# Editing a minibinder against Brucella cytisi glyoxalase

The target was glyoxalase from Brucella cytisi.

Target sequence: MNLIAHVEIPVANLERAMRFYSAVFGVTFGHVVTIHGNRMAYFPFKEGKDGAGAVLAEGDAYVPTVHGAIIYFNVDEVDAVINKAAQEGREMLFPKTPVGNGFVAEIRDSEGNRIAIQTT

Starting binder: MEIILTLNNIVIDVERDGDFFEISYTDEDGEEYLMILTKEQVEKGEYDLALLSLNENGIFTEAEIQEIVDAILELLN

Predicted structure:
Amino acid sequence: MNLIAHVEIPVANLERAMRFYSAVFGVTFGHVVTIHGNRMAYFPFKEGKDGAGAVLAEGDAYVPTVHGAIIYFNVDEVDAVINKAAQEGREMLFPKTPVGNGFVAEIRDSEGNRIAIQTT
Amino acid sequence: MEIILTLNNIVIDVERDGDFFEISYTDEDGEEYLMILTKEQVEKGEYDLALLSLNENGIFTEAEIQEIVDAILELLN
């Protein structure tokens, strides 16, 4: 069993973050859940796949930061994501860099978090 | 711009803001549903999975889902 079971990405404005992740990563959201007074939007999750589920989380304890844990998103093409993030006005924090057989890069999301993208 | 629908006694807000379409409602249990589509997704018809998620509890009939789609397409134009 993998140790990390769930990831919560802090956002200051849930709708703004949902727009960013939809535009940049092409994901869709369709349900917002309220848990202990916090609003959560779940990333698409397919049962049977390895890895942790994730949410965008809005609430008093969820403060976006560039200095926190870095979440890595699997993407098909790093340049496409970088270009879409730039169209949304978000800067590249770490340039496209070869790693093994793929590439990584880091960007700032709409909320101010440092996030990473990778290919395999 | 927005179109307000009432389907199955639920008020659905279909809104367009620039290149984003937002469809939202709150069910009788207080659960929020918020579907966000980009203009590109609407133009390409890439919203079937989002509609399934929006209607995961089966509240809306196929005809009612089509009314939501028609509202989205009206705002596209």
């Amino acid at each position: 069993m993998n140790l990390i079971a769930h990831v919560e990405i802090p956002v200051a404005n849930l709708e703004r973050a949902m727009r960013f992740y939809s535009a940049v990563f092409g994901v869709t959201f369709g349900h917002v859940v309220t848990i202990h007074g916090n609003r959560m939007a779940y990333f698409p999750f397919k049962e049977g796949k390895d890895g942790a589920g994730a949410v965008l989380a809005e609430g008093d304890a969820y403060v976006p930061t560039v200095h926190g844990a870095i979440i890595y998103f699997n993407v098909d093409e790093v340049d496409a994501v970088i270009n879409k993030a730039a169209q949304e006005g978000r800067e590249m924090l770490f340039p496209k860099t070869p790693v093994g057989n793929g590439f990584v890069a880091e960007i700032r999301d709409s909320e101010g978090n440092r996030i990473a993208i990778q290919t395999t | 711009m927005e179109i307000i629908l009432t389907l199955n006694n639920i008020v659905i807000d279909v809104e367009r803001d620039g290149d984003f379409f937002e469809i939202s409602y709150t069910d009788e249990d207080g659960e929020e549903y918020l579907m966000i589509l980009t203009k590109e997704q609407v133009e390409k018809g890439e919203y079937d999975l989002a509609l399934l998620s929006l209607n995961e509890n089966g509240i809306f009939t196929e005809a009612e889902i089509q009314e939501i789609v028609d509202a989205i397409l009206e705002l596209l134009n």

All structures and binding effects described here were computed, not measured.

## The fourth strand and second helix

Mutant: leucine 34 to isoleucine, serine 53 to arginine and leucine 54 to phenylalanine; predicted classification: affinity-enhancing. On the binder's fourth strand, Ile34 kept leucine's packing against target Glu15, Met18 and Val32 and added a backbone hydrogen bond to Gly30. In the second helix, Ser53 had rested on target Gly30, whereas the longer Arg53 reached target Pro44 and hydrogen-bonded to the backbones of Thr28 and Tyr42. Binder Phe54 made no lasting contact, and Glu56 let go of target His31. All three edits were carried forward, their separate effects unresolved.

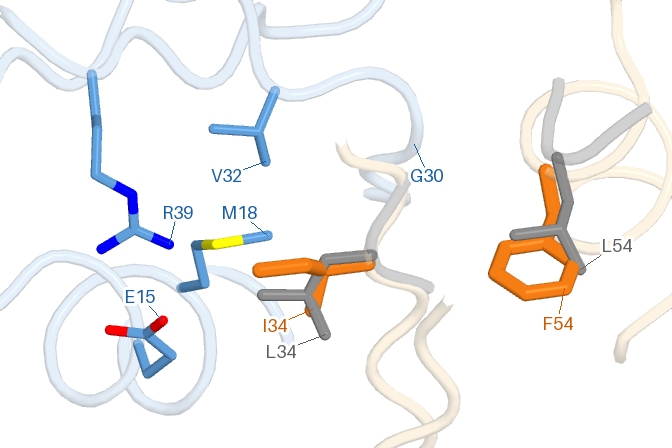
Leucine 34 to isoleucine and leucine 54 to phenylalanine, with old side chains gray, new ones orange, and target Glu15, Met18, Gly30 and Val32 blue. These views use one predicted model apiece and draw its polar contacts as dashes; the text goes by what most predictions agree on, which may be fewer bonds.

Grafting leucine 49 to glutamate onto the running best improved its predicted grip on the target. Both side chains only grazed target Thr28 from the second helix, so contacts did not explain the gain. The edit was kept.

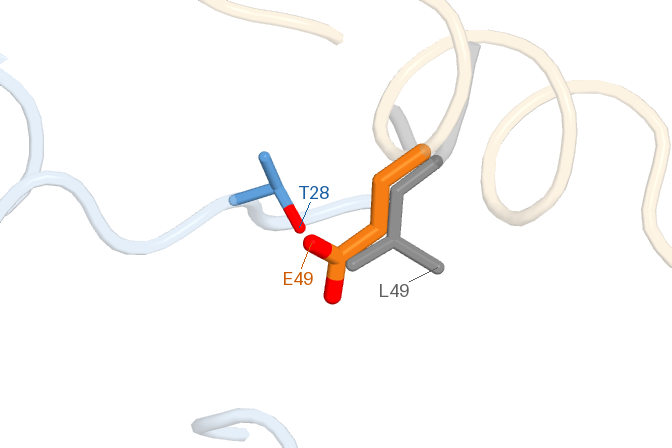
Leucine 49 to glutamate, beside target Thr28.

Once glutamate 32 to lysine was introduced, the modelled interaction weakened greatly. On the fourth strand, Glu32 had formed a salt bridge with target Arg39 and held target Val32 through packing and a backbone hydrogen bond. Lysine merely brushed target His31 and Val32, and neighbouring binder Glu31 lost its hold on His31. Repulsion from Arg39 plausibly unsettled this stretch, and glutamate stayed.

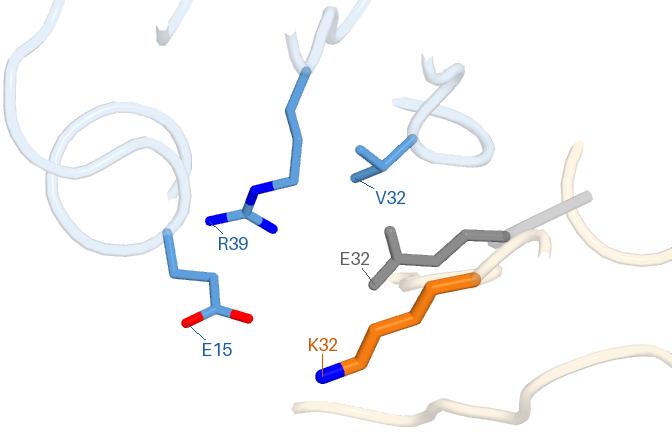
Glutamate 32 to lysine, with target Glu15, Val32 and Arg39.

Mutant: alanine 50 to asparagine; predicted classification: affinity-enhancing. This second-helix position lay against target Thr28 before and after, and the amide made no new hydrogen bond to account for the result. Asn50 joined the running best.

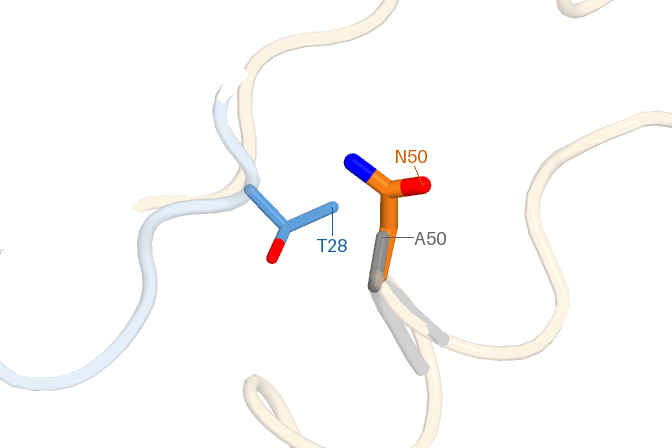
Alanine 50 to asparagine, beside target Thr28.

## The sheet facing the target helix

Grafting aspartate 17 to glutamate, phenylalanine 20 to tyrosine and glutamate 49 to tyrosine onto the running best sharply loosened its predicted grip. In the binder's sheet, Asp17 had paired with target Arg19, while Phe20 lay against target Arg19, Ala23 and Glu88. Binder Glu49 had by now settled against target Thr28. Each replacement was larger, so crowding was possible, but the mutant could not be placed reliably and was dropped.

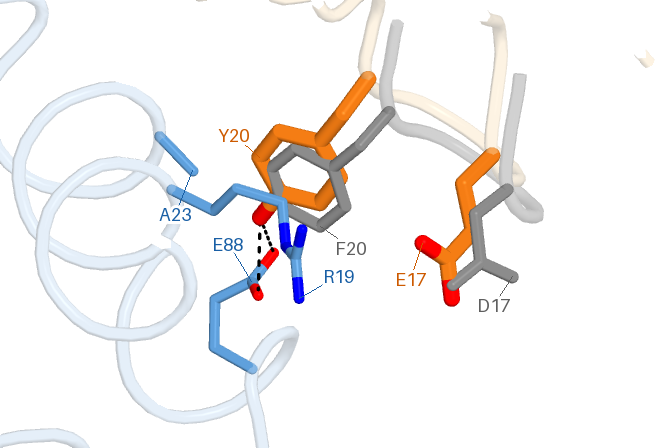
Phenylalanine 20 to tyrosine and aspartate 17 to glutamate, with target Arg19, Ala23 and Glu88.

Once glutamate 22 to tyrosine, glutamate 32 to valine and asparagine 50 to leucine were introduced, the computed interaction weakened severely. No dependable binding arrangement emerged. The two glutamates had formed salt bridges with target Arg19 and Arg39, respectively, which uncharged replacements could not supply. That loss may have contributed, and none of the edits was kept.

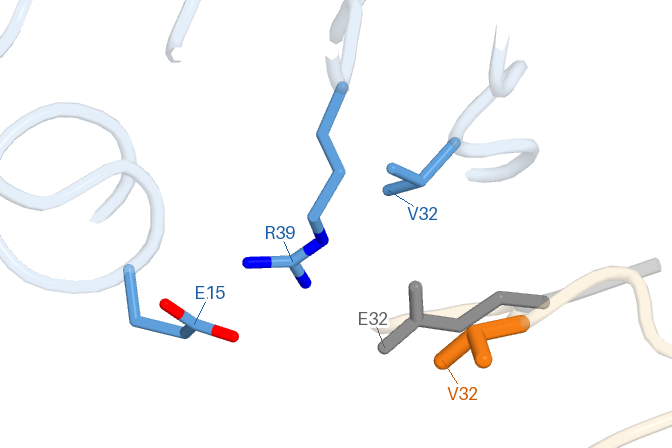
Glutamate 32 to valine, overlaid on the earlier pose, with target Glu15, Val32 and Arg39.

Mutant: isoleucine 12 to valine, glutamate 22 to glutamine, threonine 38 to leucine and isoleucine 72 to serine; predicted classification: affinity-enhancing. On the third strand, Glu22 had paired with target Arg19 but sat near the negatively charged target Glu15. Neutral Gln22 hydrogen-bonded to Arg19 and still touched Glu15, plausibly relieving repulsion. Binder Leu38 covered target Ala23 as threonine had, while positions 12 and 72 made no stable contact. Binder Arg53 also picked up target Phe29 and regained its bond to Tyr42. All four edits went forward together.

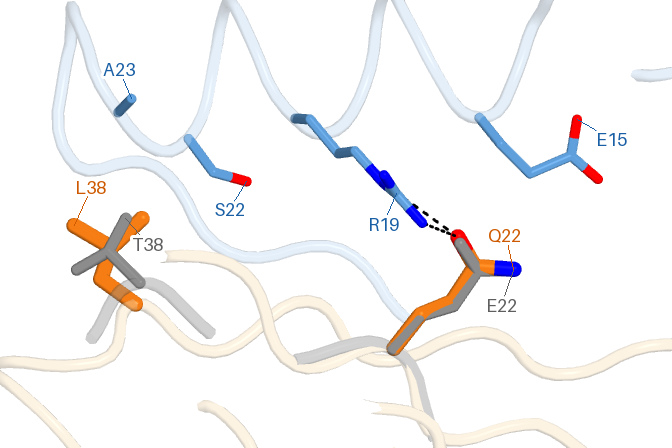
Glutamate 22 to glutamine and threonine 38 to leucine, with target Glu15, Arg19, Ser22 and Ala23.

## The fourth strand and its supporting fold

Grafting threonine 26 to isoleucine, glycine 45 to serine and isoleucine 59 to glycine onto the running best greatly loosened its expected grip. None of these positions had steadily touched the target, so contacts offered no explanation for the mutant's uncertain placement. Removing glycine from one loop and adding it to another might have disturbed the fold. The edits were discarded.

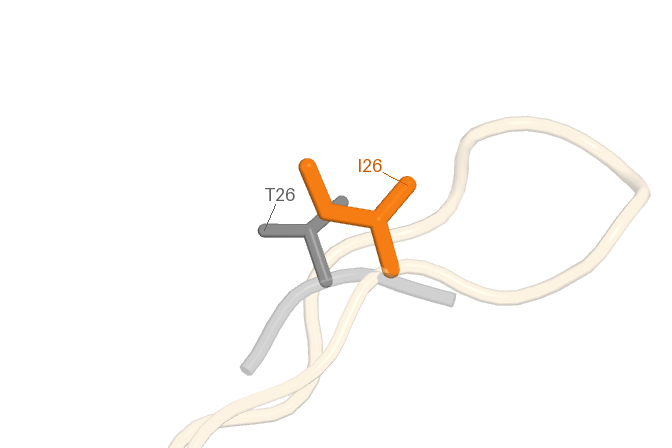
Threonine 26 to isoleucine, with no target residue near enough to draw.

Once isoleucine 34 to methionine, leucine 38 to asparagine and arginine 53 to leucine were introduced, the predicted interaction weakened drastically. Leucine could not reproduce arginine's hydrogen bonds to the target backbone, asparagine put a polar group at the position facing target Ala23, and methionine replaced a branched side chain with a flexible one. With no trustworthy pose, the cause remained open, and the running best stood.

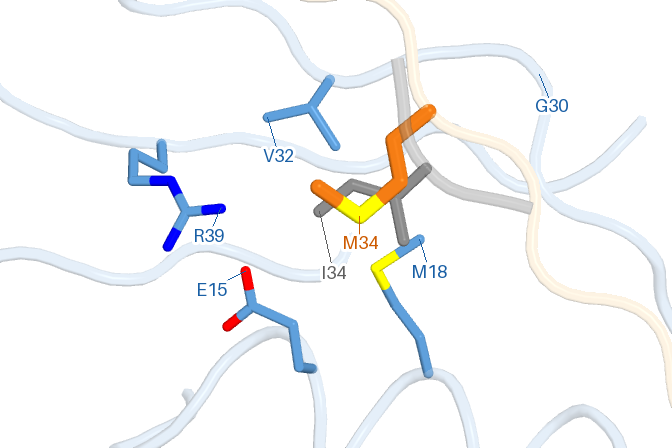
Isoleucine 34 to methionine, with target Glu15, Met18, Gly30 and Val32.

Mutant: isoleucine 36 to alanine; predicted classification: strongly affinity-reducing. From the fourth strand, Ile36 had pressed against Met18, Arg19 and Ser22 of the target helix. Alanine's methyl group was probably too small to fill that space, and the binder no longer docked convincingly. Isoleucine was retained.

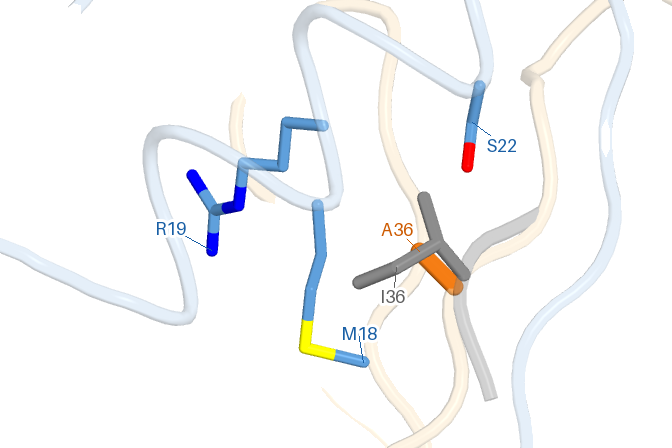
Isoleucine 36 to alanine, overlaid on the earlier pose, with target Met18, Arg19 and Ser22.

Grafting valine 11 to glutamate, tyrosine 25 to leucine and threonine 26 to isoleucine onto the running best improved its modelled grip. These second- and third-strand positions had no persistent target contact before or after, suggesting an indirect effect through the sheet. All were kept. Ile26 had also appeared in the discarded loop mutant, so it was not harmful in every setting.

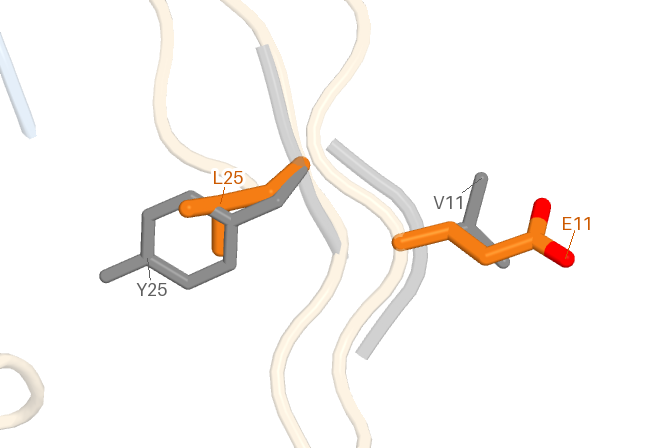
Valine 11 to glutamate and tyrosine 25 to leucine, with no target residue near enough to draw.

Once isoleucine 34 to leucine was introduced, the computed interaction weakened greatly. Leucine preserved the contacts with target Glu15, Met18 and Gly30 but lost Val32, and binder Tyr33 came away from target Gly30. Isoleucine branches close to the backbone, which suits strands and may have fitted this patch better. Leucine had reached Val32 in the starting design, so that loss apparently depended on its surroundings. Ile34 stayed.

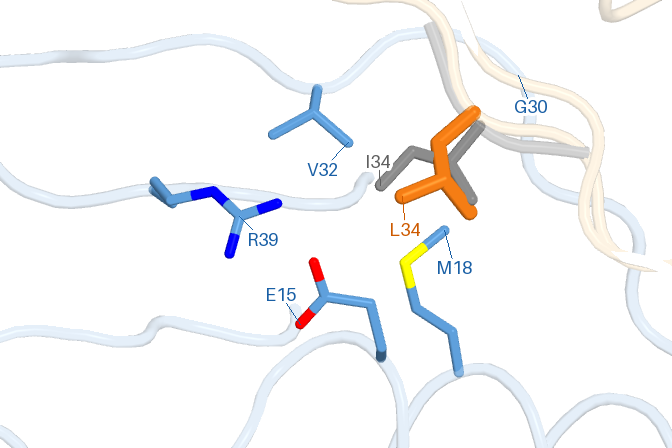
Isoleucine 34 to leucine, with target Glu15, Met18, Gly30 and Val32.

## Contacts along the target loops

Mutant: glutamate 31 to asparagine, isoleucine 34 to serine, leucine 38 to glutamate and glutamate 49 to asparagine; predicted classification: strongly affinity-reducing. Polar groups replaced the hydrophobic side chains that had met target Met18, Val32 and Ala23, and the residues touching target His31 and Thr28 were shortened. Lost packing was a likely contributor, although no reliable complex was available to inspect. The mutant was set aside.

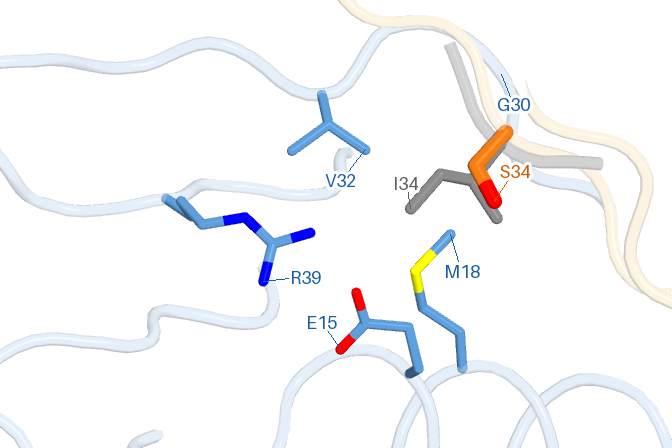
Isoleucine 34 to serine, overlaid on the earlier pose, with target Glu15, Met18 and Val32.

Grafting glutamate 32 to alanine, tyrosine 33 to histidine and isoleucine 34 to histidine onto the running best severely loosened its predicted grip. This stretch had run along target Gly30, His31 and Val32, paired backbone to backbone. Removing both the charge facing target Arg39 and the branched hydrophobic side chain may have undermined that pairing. The mutant found no clear pose and was dropped.

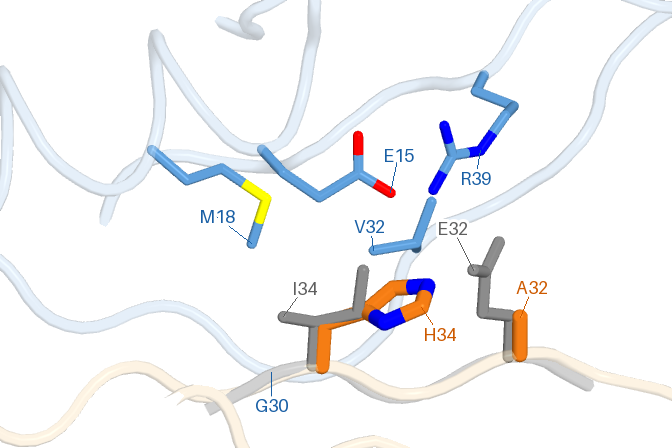
Isoleucine 34 to histidine and glutamate 32 to alanine, overlaid on the earlier pose, with target Met18, Gly30, Val32 and Arg39.

Once glutamate 32 to arginine was introduced, the modelled interaction weakened sharply, leaving the binder's placement uncertain. As with lysine, a positive charge replaced the partner of target Arg39. These single edits suggested that the salt bridge outweighed any repulsion between binder Glu32 and nearby target Glu15. Glutamate was retained.

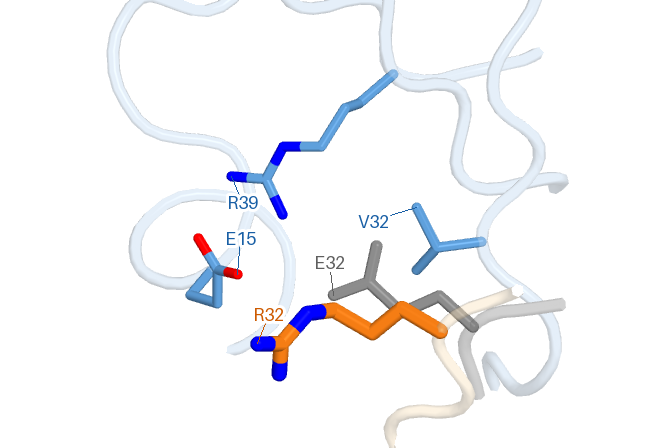
Glutamate 32 to arginine, with target Glu15, Val32 and Arg39.

Mutant: phenylalanine 20 to tyrosine, glutamine 22 to asparagine and glutamate 32 to valine; predicted classification: strongly affinity-reducing. Valine could not pair with target Arg39, the shorter asparagine might have missed target Arg19, and tyrosine added a hydroxyl to the ring that had faced target Ala23. No credible pose distinguished these possibilities, and the edits were discarded.

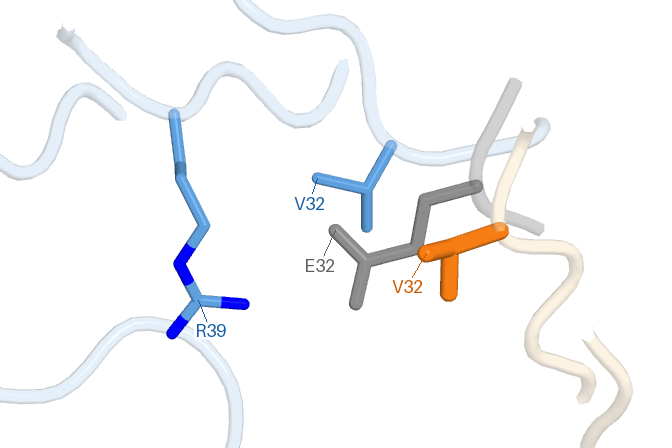
Glutamate 32 to valine, with target Val32 and Arg39.

Grafting arginine 53 to asparagine onto the running best greatly loosened its expected grip. Arginine had hydrogen-bonded to the backbones of target Thr28 and Tyr42 while lying against Thr28, Phe29 and Pro44. Asparagine bonded only to Thr28, apparently too short to span both loops. Arg53 stayed.

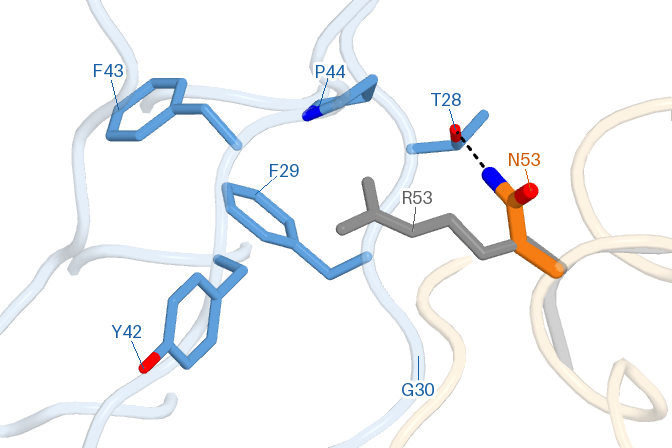
Arginine 53 to asparagine, with target Thr28, Phe29, Tyr42 and Pro44.

## The whole interface

The overall best carried Glu11, Val12, Gln22, Leu25, Ile26, Ile34, Leu38, Glu49, Asn50, Arg53, Phe54 and Ser72, and was predicted to bind far better than the starting design, with a confidently modelled interface.

Final binder: MEIILTLNNIEVDVERDGDFFQISLIDEDGEEYIMILLKEQVEKGEYDENLLRFNENGIFTEAEIQEIVDASLELLN

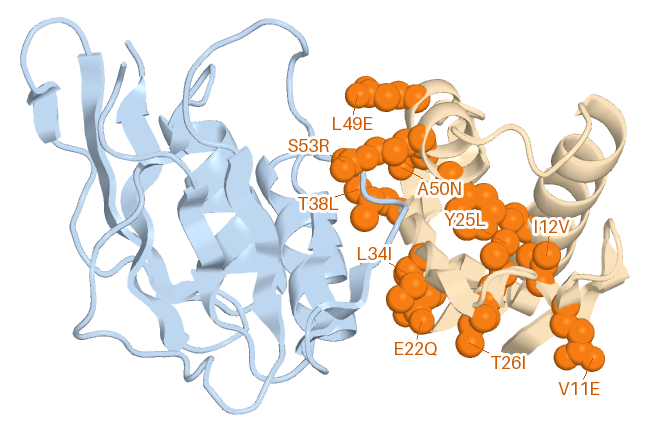
The final complex, with the target pale blue, the binder pale orange and side chains that differ from the start as orange spheres.

The predictions favored a binder strand paired with target Gly30 and Val32, carrying glutamate at 32 for target Arg39 and isoleucines at 34 and 36 around target Met18. They also favored a long hydrogen-bond donor, arginine, at binder position 53. Support for binder Phe20 and Leu38 over target Ala23, and for Asp17 and neutral Gln22 beside target Arg19, came only from combined edits. Polar Glu49 and Asn50 each helped near target Thr28, for unclear reasons. On the binder, the predictions argued against a positive charge at 32, even a conservative swap to leucine at 34, and short side chains at 36 or 53.